# Fitting a nanobody to acetolactate synthase

How can a binder cover hydrophobic side chains without stranding the charges beside them? This site on acetolactate synthase mixes both across a helix and neighboring loops, and polar groups that lose their water need new partners. All structures and binding effects described here come from prediction rather than measurement.

Target: MKLAAALVLAATPALAIDVPSGQPVDLQEVLVDEIGAETWLRFRFTAPQIARDGGHIGHAQAGPDMAFLCDTLVIPYMAQYALAGDMIVISLADRVTEFGAVDPDATQFFEAFRVNGDTCIWEAL

Starting nanobody: QVQLQESGGGLVQAGGSLRLSCVASGRSLSGFVMVWFRQAPGKERKFVAAIVRTRTYYAESVKGRFTISRDNAKNTVHLQMNSLKPEDTAVYYCHSWNLALGLSYWGKGTQVTVSS

Computed backbone of the complex, before any changes:
Amino acid sequence: MKLAAALVLAATPALAIDVPSGQPVDLQEVLVDEIGAETWLRFRFTAPQIARDGGHIGHAQAGPDMAFLCDTLVIPYMAQYALAGDMIVISLADRVTEFGAVDPDATQFFEAFRVNGDTCIWEAL
Amino acid sequence: QVQLQESGGGLVQAGGSLRLSCVASGRSLSGFVMVWFRQAPGKERKFVAAIVRTRTYYAESVKGRFTISRDNAKNTVHLQMNSLKPEDTAVYYCHSWNLALGLSYWGKGTQVTVSS
Repeated sequence: MKLAAALVLAATPALAIDVPSGQPVDLQEVLVDEIGAETWLRFRFTAPQIARDGGHIGHAQAGPDMAFLCDTLVIPYMAQYALAGDMIVISLADRVTEFGAVDPDATQFFEAFRVNGDTCIWEAL
Repeated sequence: QVQLQESGGGLVQAGGSLRLSCVASGRSLSGFVMVWFRQAPGKERKFVAAIVRTRTYYAESVKGRFTISRDNAKNTVHLQMNSLKPEDTAVYYCHSWNLALGLSYWGKGTQVTVSS
């Protein structure tokens, strides 16, 4: 059983972050996930426009959106809350989902990054 | 206080080029995200391009035609717009923010009109 803790998000300011695709995104939660000897920070967003039905944003457009969120939101968030992790995982889901639950109707994209200084470096998993 | 001033807009024929500039005064914005947005009449504001440190991001509709660049010594960001199309007609806004500092600034905008 994974122990995941939702961190209180204290000032995602009323910044609806405008990502390159123009789709709306909202931060659902931030989780600290221990995987072996590594700490993974999971930034889970909702993004209704990636839905298979009624949406129009595919992974090709969502990838740059996730990289942008890493550079502009995740890095400052980690500094503000003194968070550290070996891996950053950013996910978009077309609806609110519970971490670790299977929802066959939900569409989800994710990308992983390592932090080097103030920069997110994309990491193939 | 801090002001962002756009310049370089105007009327241009389709296929032409313009170079927009956004000059900041009152504070160095070297650690800030710098973004160009545009808003056509009756439409929502749309992302055009951003520069975060040295990494650049573009809306799909402008990729390959527009180039964002930054000169931190002059506190200026530029948008080089090539192969302009009538659908690029809009007011272009310079936006700057730093989430860690909780600061955000907007320019007043510059009109770009592309005639066919």

Numbering runs sequentially along each chain, not by an antibody scheme. Each step mutates the template, the best nanobody so far, in its binding loops (CDRs).

## The helix face

What happens on mutating valine 33 to threonine and leucine 99 to serine? The valine rests against target Thr72, the leucine against target Leu73 and Pro76.

Result: The pair is computed to be strongly unfavorable, and the template stays. No reliable bound structure emerges, so explanations are tentative, but serine may be too small and polar to replace leucine.

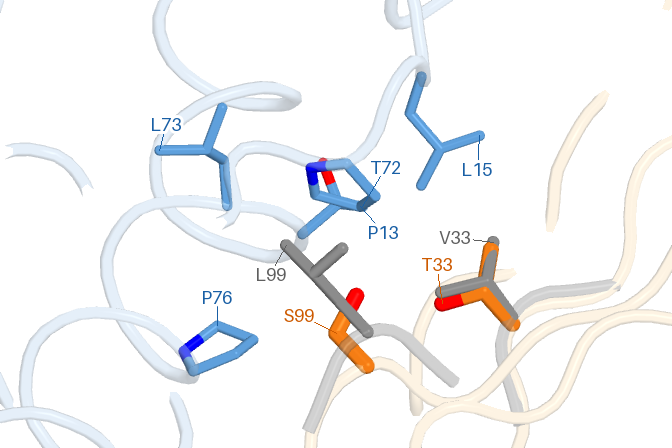
Leucine 99 to serine and valine 33 to threonine, overlaid on the template's pose, with old side chains gray, new ones orange and target residues, including Thr72, Leu73 and Pro76, blue. Throughout, dashed lines are the polar contacts of just the one model drawn; a bond that most other predictions lack is treated as absent in the text.

How about alanine 50 to histidine with alanine 100 to leucine? The first sits against target Phe68, while the second grazes target Pro76.

Result: Predicted binding diminishes sharply, leaving no credible complex. Histidine may crowd the target's ring, though either mutation could be responsible.

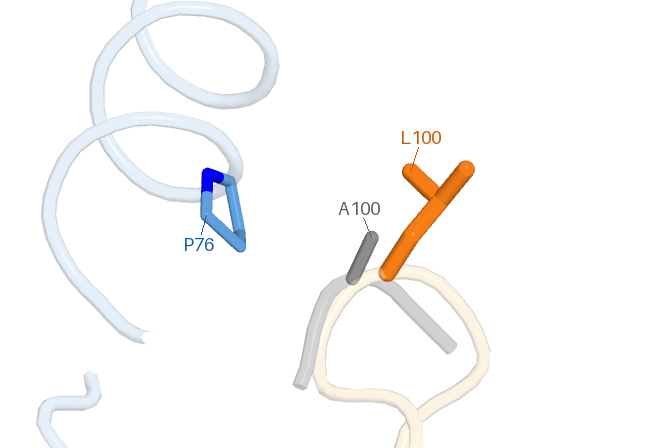
Alanine 100 to leucine, overlaid on the template's pose beside target Pro76.

What follows from valine 33 to glutamine and tryptophan 97 to phenylalanine? Both old residues touch target Thr72, and the tryptophan also meets target Ile17 and Phe68.

Result: This is predicted to be very harmful, with the nanobody's placement uncertain. Glutamine may be too long for the space beside the helix.

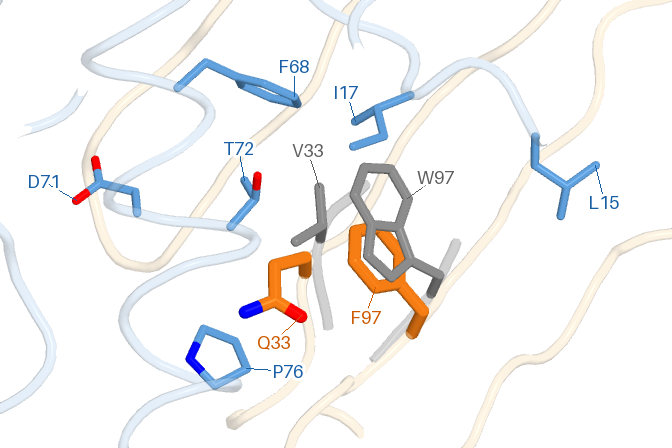
Tryptophan 97 to phenylalanine and valine 33 to glutamine, near target Ile17, Phe68 and Thr72.

And on that same patch, what of valine 33 to tyrosine with tryptophan 97 to leucine?

Result: Again the computed effect is highly unfavorable, with no dependable geometry. Excess bulk at position 33 would fit both attempts, but neither isolates it.

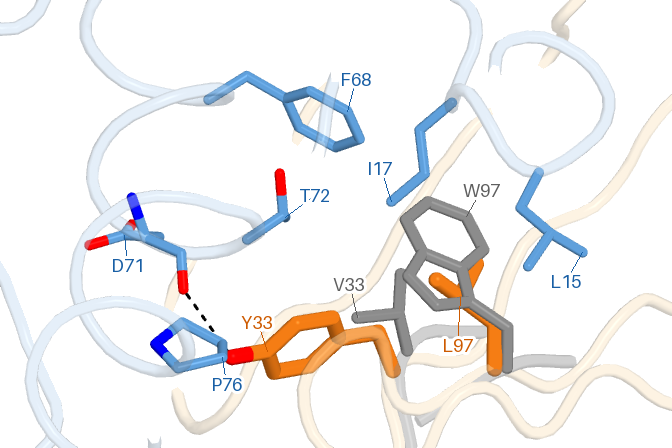
Valine 33 to tyrosine and tryptophan 97 to leucine, near target Ile17, Phe68 and Thr72.

What do tyrosine 57 to aspartate and tyrosine 58 to asparagine do? Binder Tyr57 lies against target Pro20, Ala67 and Phe68, hydrogen bonding to the target's Asp71 and Ala67 backbone. Its neighbor only brushes that proline.

Result: They are predicted to diminish binding greatly, and no clear docking remains. Aspartate plausibly sacrifices ring packing while bringing negative charge near target Asp71.

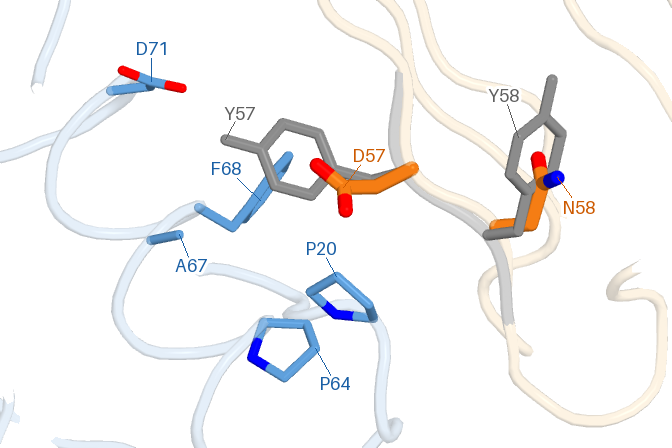
Tyrosine 57 to aspartate and tyrosine 58 to asparagine, overlaid on the template's pose near target Pro20, Phe68 and Asp71.

## CDR3 and its surroundings

Where the nanobody meets target Thr72, Leu73 and Pro76, how do valine 33 to proline and leucine 99 to arginine fare?

Result: The combination is computed to be very unfavorable and yields no trustworthy complex. Proline may distort the backbone, and arginine may put charge against a hydrophobic surface. The starting nanobody is still the template.

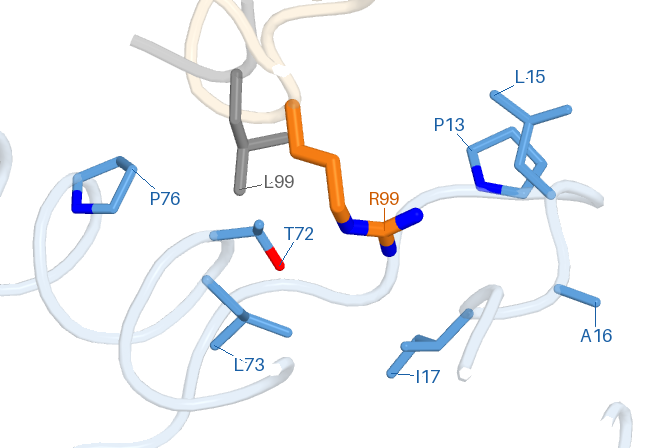
Leucine 99 to arginine, near target Thr72, Leu73 and Pro76.

What about leucine 99 to tyrosine with glycine 102 to asparagine? The leucine covers target Leu73 and Pro76, whereas the glycine has no consistent partner.

Result: The pair is predicted to boost binding and enters the template. Binder Tyr99 keeps leucine's contacts and reaches target Tyr77, while binder Asn102 skims target Ala14 and Leu15. Wider coverage is a likely reason, though the contributions cannot be separated.

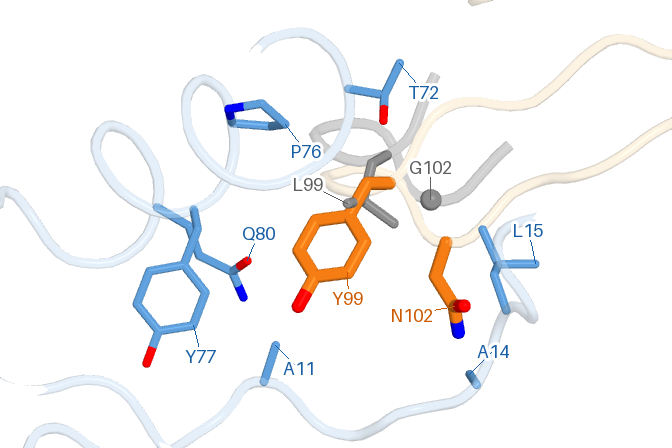
Leucine 99 to tyrosine and glycine 102 to asparagine, near target Ala14, Leu15, Pro76 and Tyr77.

What comes of alanine 59 to isoleucine and tryptophan 97 to threonine? The alanine hardly reaches target Pro20; the tryptophan spans target Ile17, Phe68 and Thr72.

Result: This step is computed to be favorable, and both mutations are kept. Binder Ile59 still just grazes target Pro20, and binder Thr97 lightly meets target Leu15 and Asp18. Elsewhere, binder His95 gains a hydrogen bond to target Asp18, and binder Arg53 bonds to the backbones of target Asp71 and Asp118. Binder Tyr57 and Tyr99 lose their packing against target Pro20 and Pro76, respectively. Removing the large ring may let the interface resettle around polar contacts.

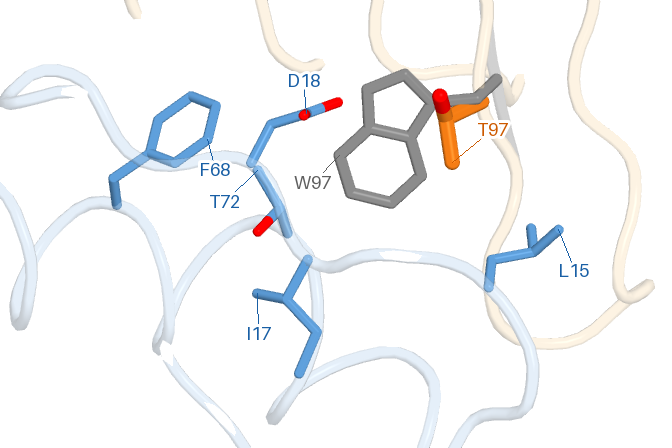
Tryptophan 97 to threonine, near target Leu15, Ile17, Asp18 and Phe68.

How does this template respond to alanine 50 to leucine and alanine 100 to methionine? The former contacts target Phe68, and the latter brushes target Pro76 and Gln80.

Result: The mutations are predicted to be severely harmful and are dropped. With no convincing complex to inspect, crowding at either alanine is only an inference.

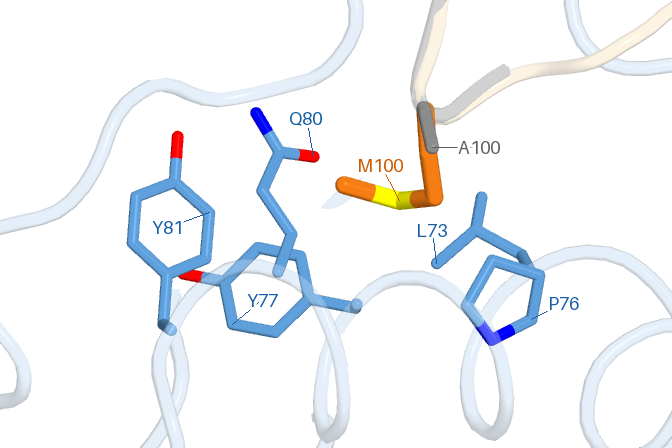
Alanine 100 to methionine, overlaid on the template's pose near target Pro76 and Gln80.

## The helix and its acidic rim

What should we expect from valine 33 to threonine with tyrosine 57 to phenylalanine? The valine touches target Thr72. The tyrosine contacts target Ala67 and Phe68, with hydrogen bonds to the target's Ala67 backbone and Asp71.

Result: Together they are predicted to be helpful and join the template. Binder Thr33 nestles against target Phe68 and Thr72, hydrogen bonding to the latter. Binder Phe57 gives up tyrosine's hydrogen bonds but lies against target Ala67, Phe68 and Asp71. Binder Val52 gains packing with target Phe68, binder Asn102 bonds to the target's Ala14 backbone, and binder Arg53 loses its bond to the target's Asp71 backbone.

Threonine may suit the helix by adding a hydroxyl to a valine-like shape. Its presence here suggests that the first step suffered from serine 99, although the template differed.

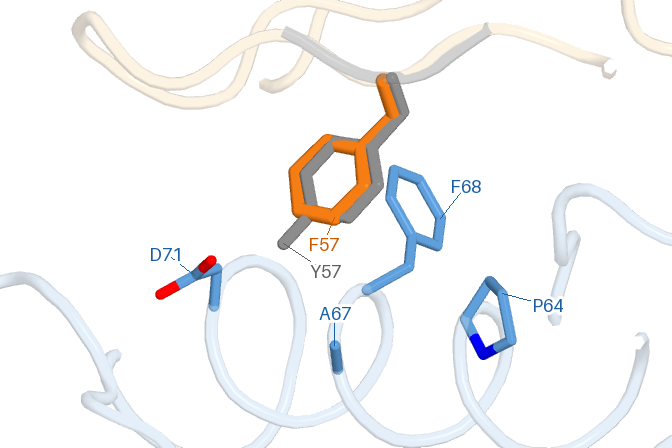
Tyrosine 57 to phenylalanine, near target Ala67, Phe68 and Asp71.

What is the effect of alanine 50 to proline and tyrosine 99 to isoleucine? The alanine still meets target Phe68. The tyrosine now lies among target Leu15, Ile17, Thr72 and Leu73, hydrogen bonding to the target backbone at Ala16 and Asp18.

Result: Computed binding diminishes steeply, with no settled arrangement, so the template stands. Isoleucine cannot supply those side-chain hydrogen bonds, and proline may strain the nanobody's backbone.

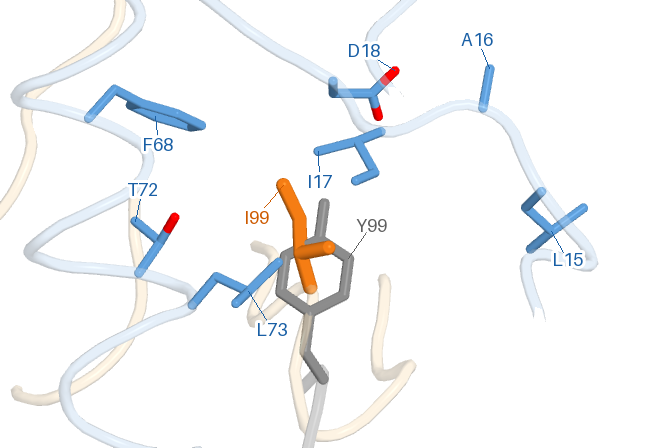
Tyrosine 99 to isoleucine, near target Ala16, Ile17, Asp18 and Leu73.

How do arginine 55 to histidine and alanine 100 to glutamine compare? The arginine forms a salt bridge with target Asp71 and bonds to the target's Cys120 backbone. The alanine now rests on target Pro76 and Gln80, its own backbone bonding to the latter.

Result: The variant is computed to be far less favorable and cannot be placed reliably. Histidine, shorter and mostly neutral, probably cannot maintain the salt bridge.

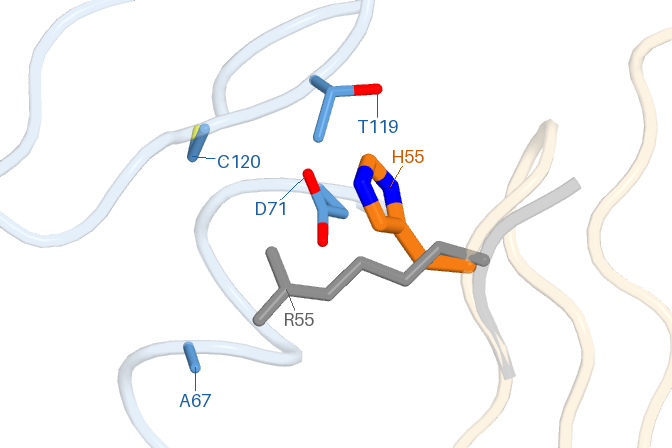
Arginine 55 to histidine, overlaid on the template's pose near target Asp71 and Cys120.

What if the mutations are arginine 55 to glycine and threonine 97 to isoleucine? The arginine links target Asp71 and Cys120, while the threonine scarcely contacts target Leu15.

Result: The predicted harm is large. Binder Gly55 has no lasting contact, and binder Ile97 only skims target Leu15 and Asp18. Binder Thr33 loses its hydrogen bond to target Thr72, and binder Val52 its packing against target Phe68 and Thr72. The arginine may hold this region in place, though isoleucine could share the blame.

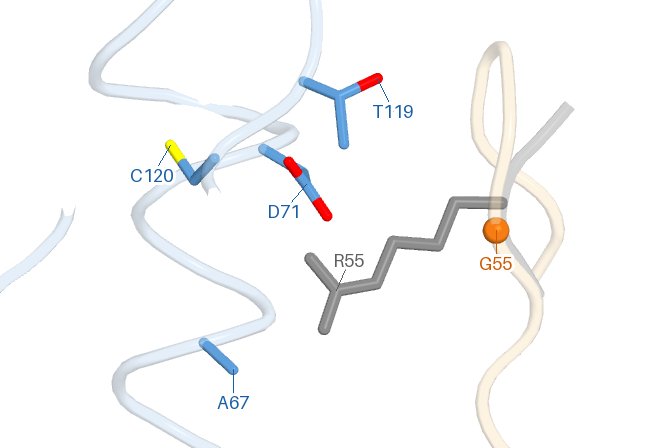
Arginine 55 to glycine, near target Asp71 and Cys120.

Where do phenylalanine 57 to leucine and threonine 97 to valine lead? The ring covers target Ala67, Phe68 and Asp71, and the threonine grazes target Leu15.

Result: They are predicted to diminish binding markedly, leaving the complex unresolved. Leucine may fit the helix less well than a flat ring; threonine's faint contact explains little.

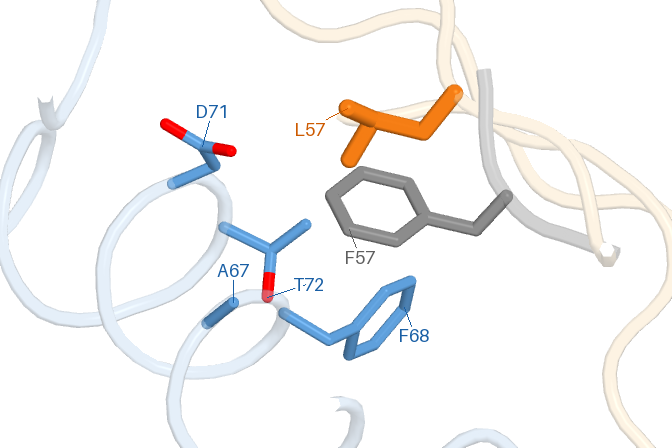
Phenylalanine 57 to leucine, near target Ala67, Phe68 and Asp71.

What happens with arginine 53 to tryptophan and tyrosine 99 to phenylalanine? The arginine lies against target Asp118 in a salt bridge. The tyrosine sits between loop and helix, bonding to the target's Ala16 and Asp18 backbones.

Result: This pair is computed to be strongly unfavorable, without a reliable binding mode, and is set aside. Losing the charge, the hydroxyl or both may be the cause.

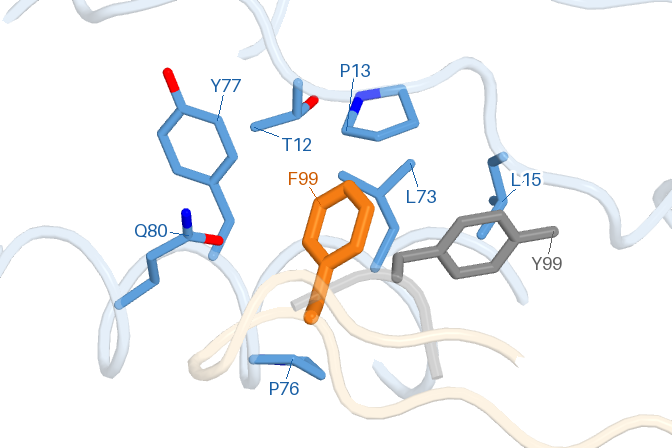
Tyrosine 99 to phenylalanine, near target Leu15, Leu73, Pro76 and Tyr77.

## The whole interface

The best design comes from the tenth step and is predicted to bind far better than the start. It carries Thr33, Phe57, Ile59, Thr97, Tyr99 and Asn102, and its interface is modelled with confidence.

Final nanobody: QVQLQESGGGLVQAGGSLRLSCVASGRSLSGFTMVWFRQAPGKERKFVAAIVRTRTFYIESVKGRFTISRDNAKNTVHLQMNSLKPEDTAVYYCHSTNYALNLSYWGKGTQVTVSS

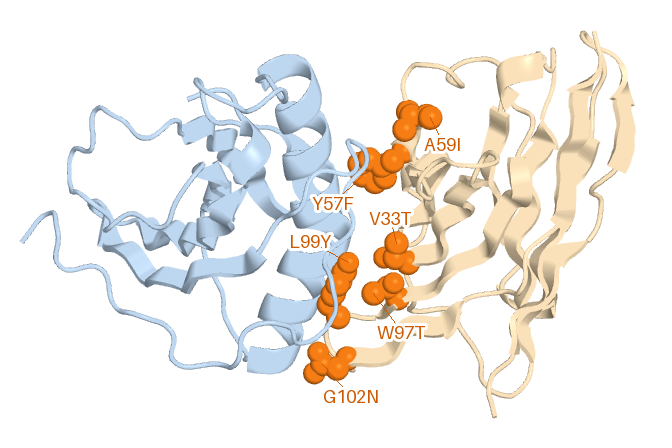
The final complex, with the target pale blue, the nanobody pale orange and side chains that differ from the start as orange spheres.

So what does this target want? Because mutations come in pairs, preferences at single positions remain inferences. The predictions favor compact binder residues against the helix: threonine at 33, which can bond to target Thr72, and alanine at 50 and 100. They favor an aromatic ring at binder position 57, with no hydroxyl required, and tyrosine at 99 to combine packing with bonds to the target's loop backbone. Binder Phe47 and Val52, never varied, complete the cover over target Phe68.

Around that center, the favored design gives the acids partners: binder Arg55 for target Asp71, binder Arg53 for target Asp118, and binder His95 for target Asp18, with a small polar threonine nearby at binder position 97. The predictions argue against bulk or proline at binder positions 33 and 50, longer side chains at 100, nonaromatic residues at 57, hydrophobic replacements at 97, and giving up the binder's Tyr99, Arg53 or Arg55.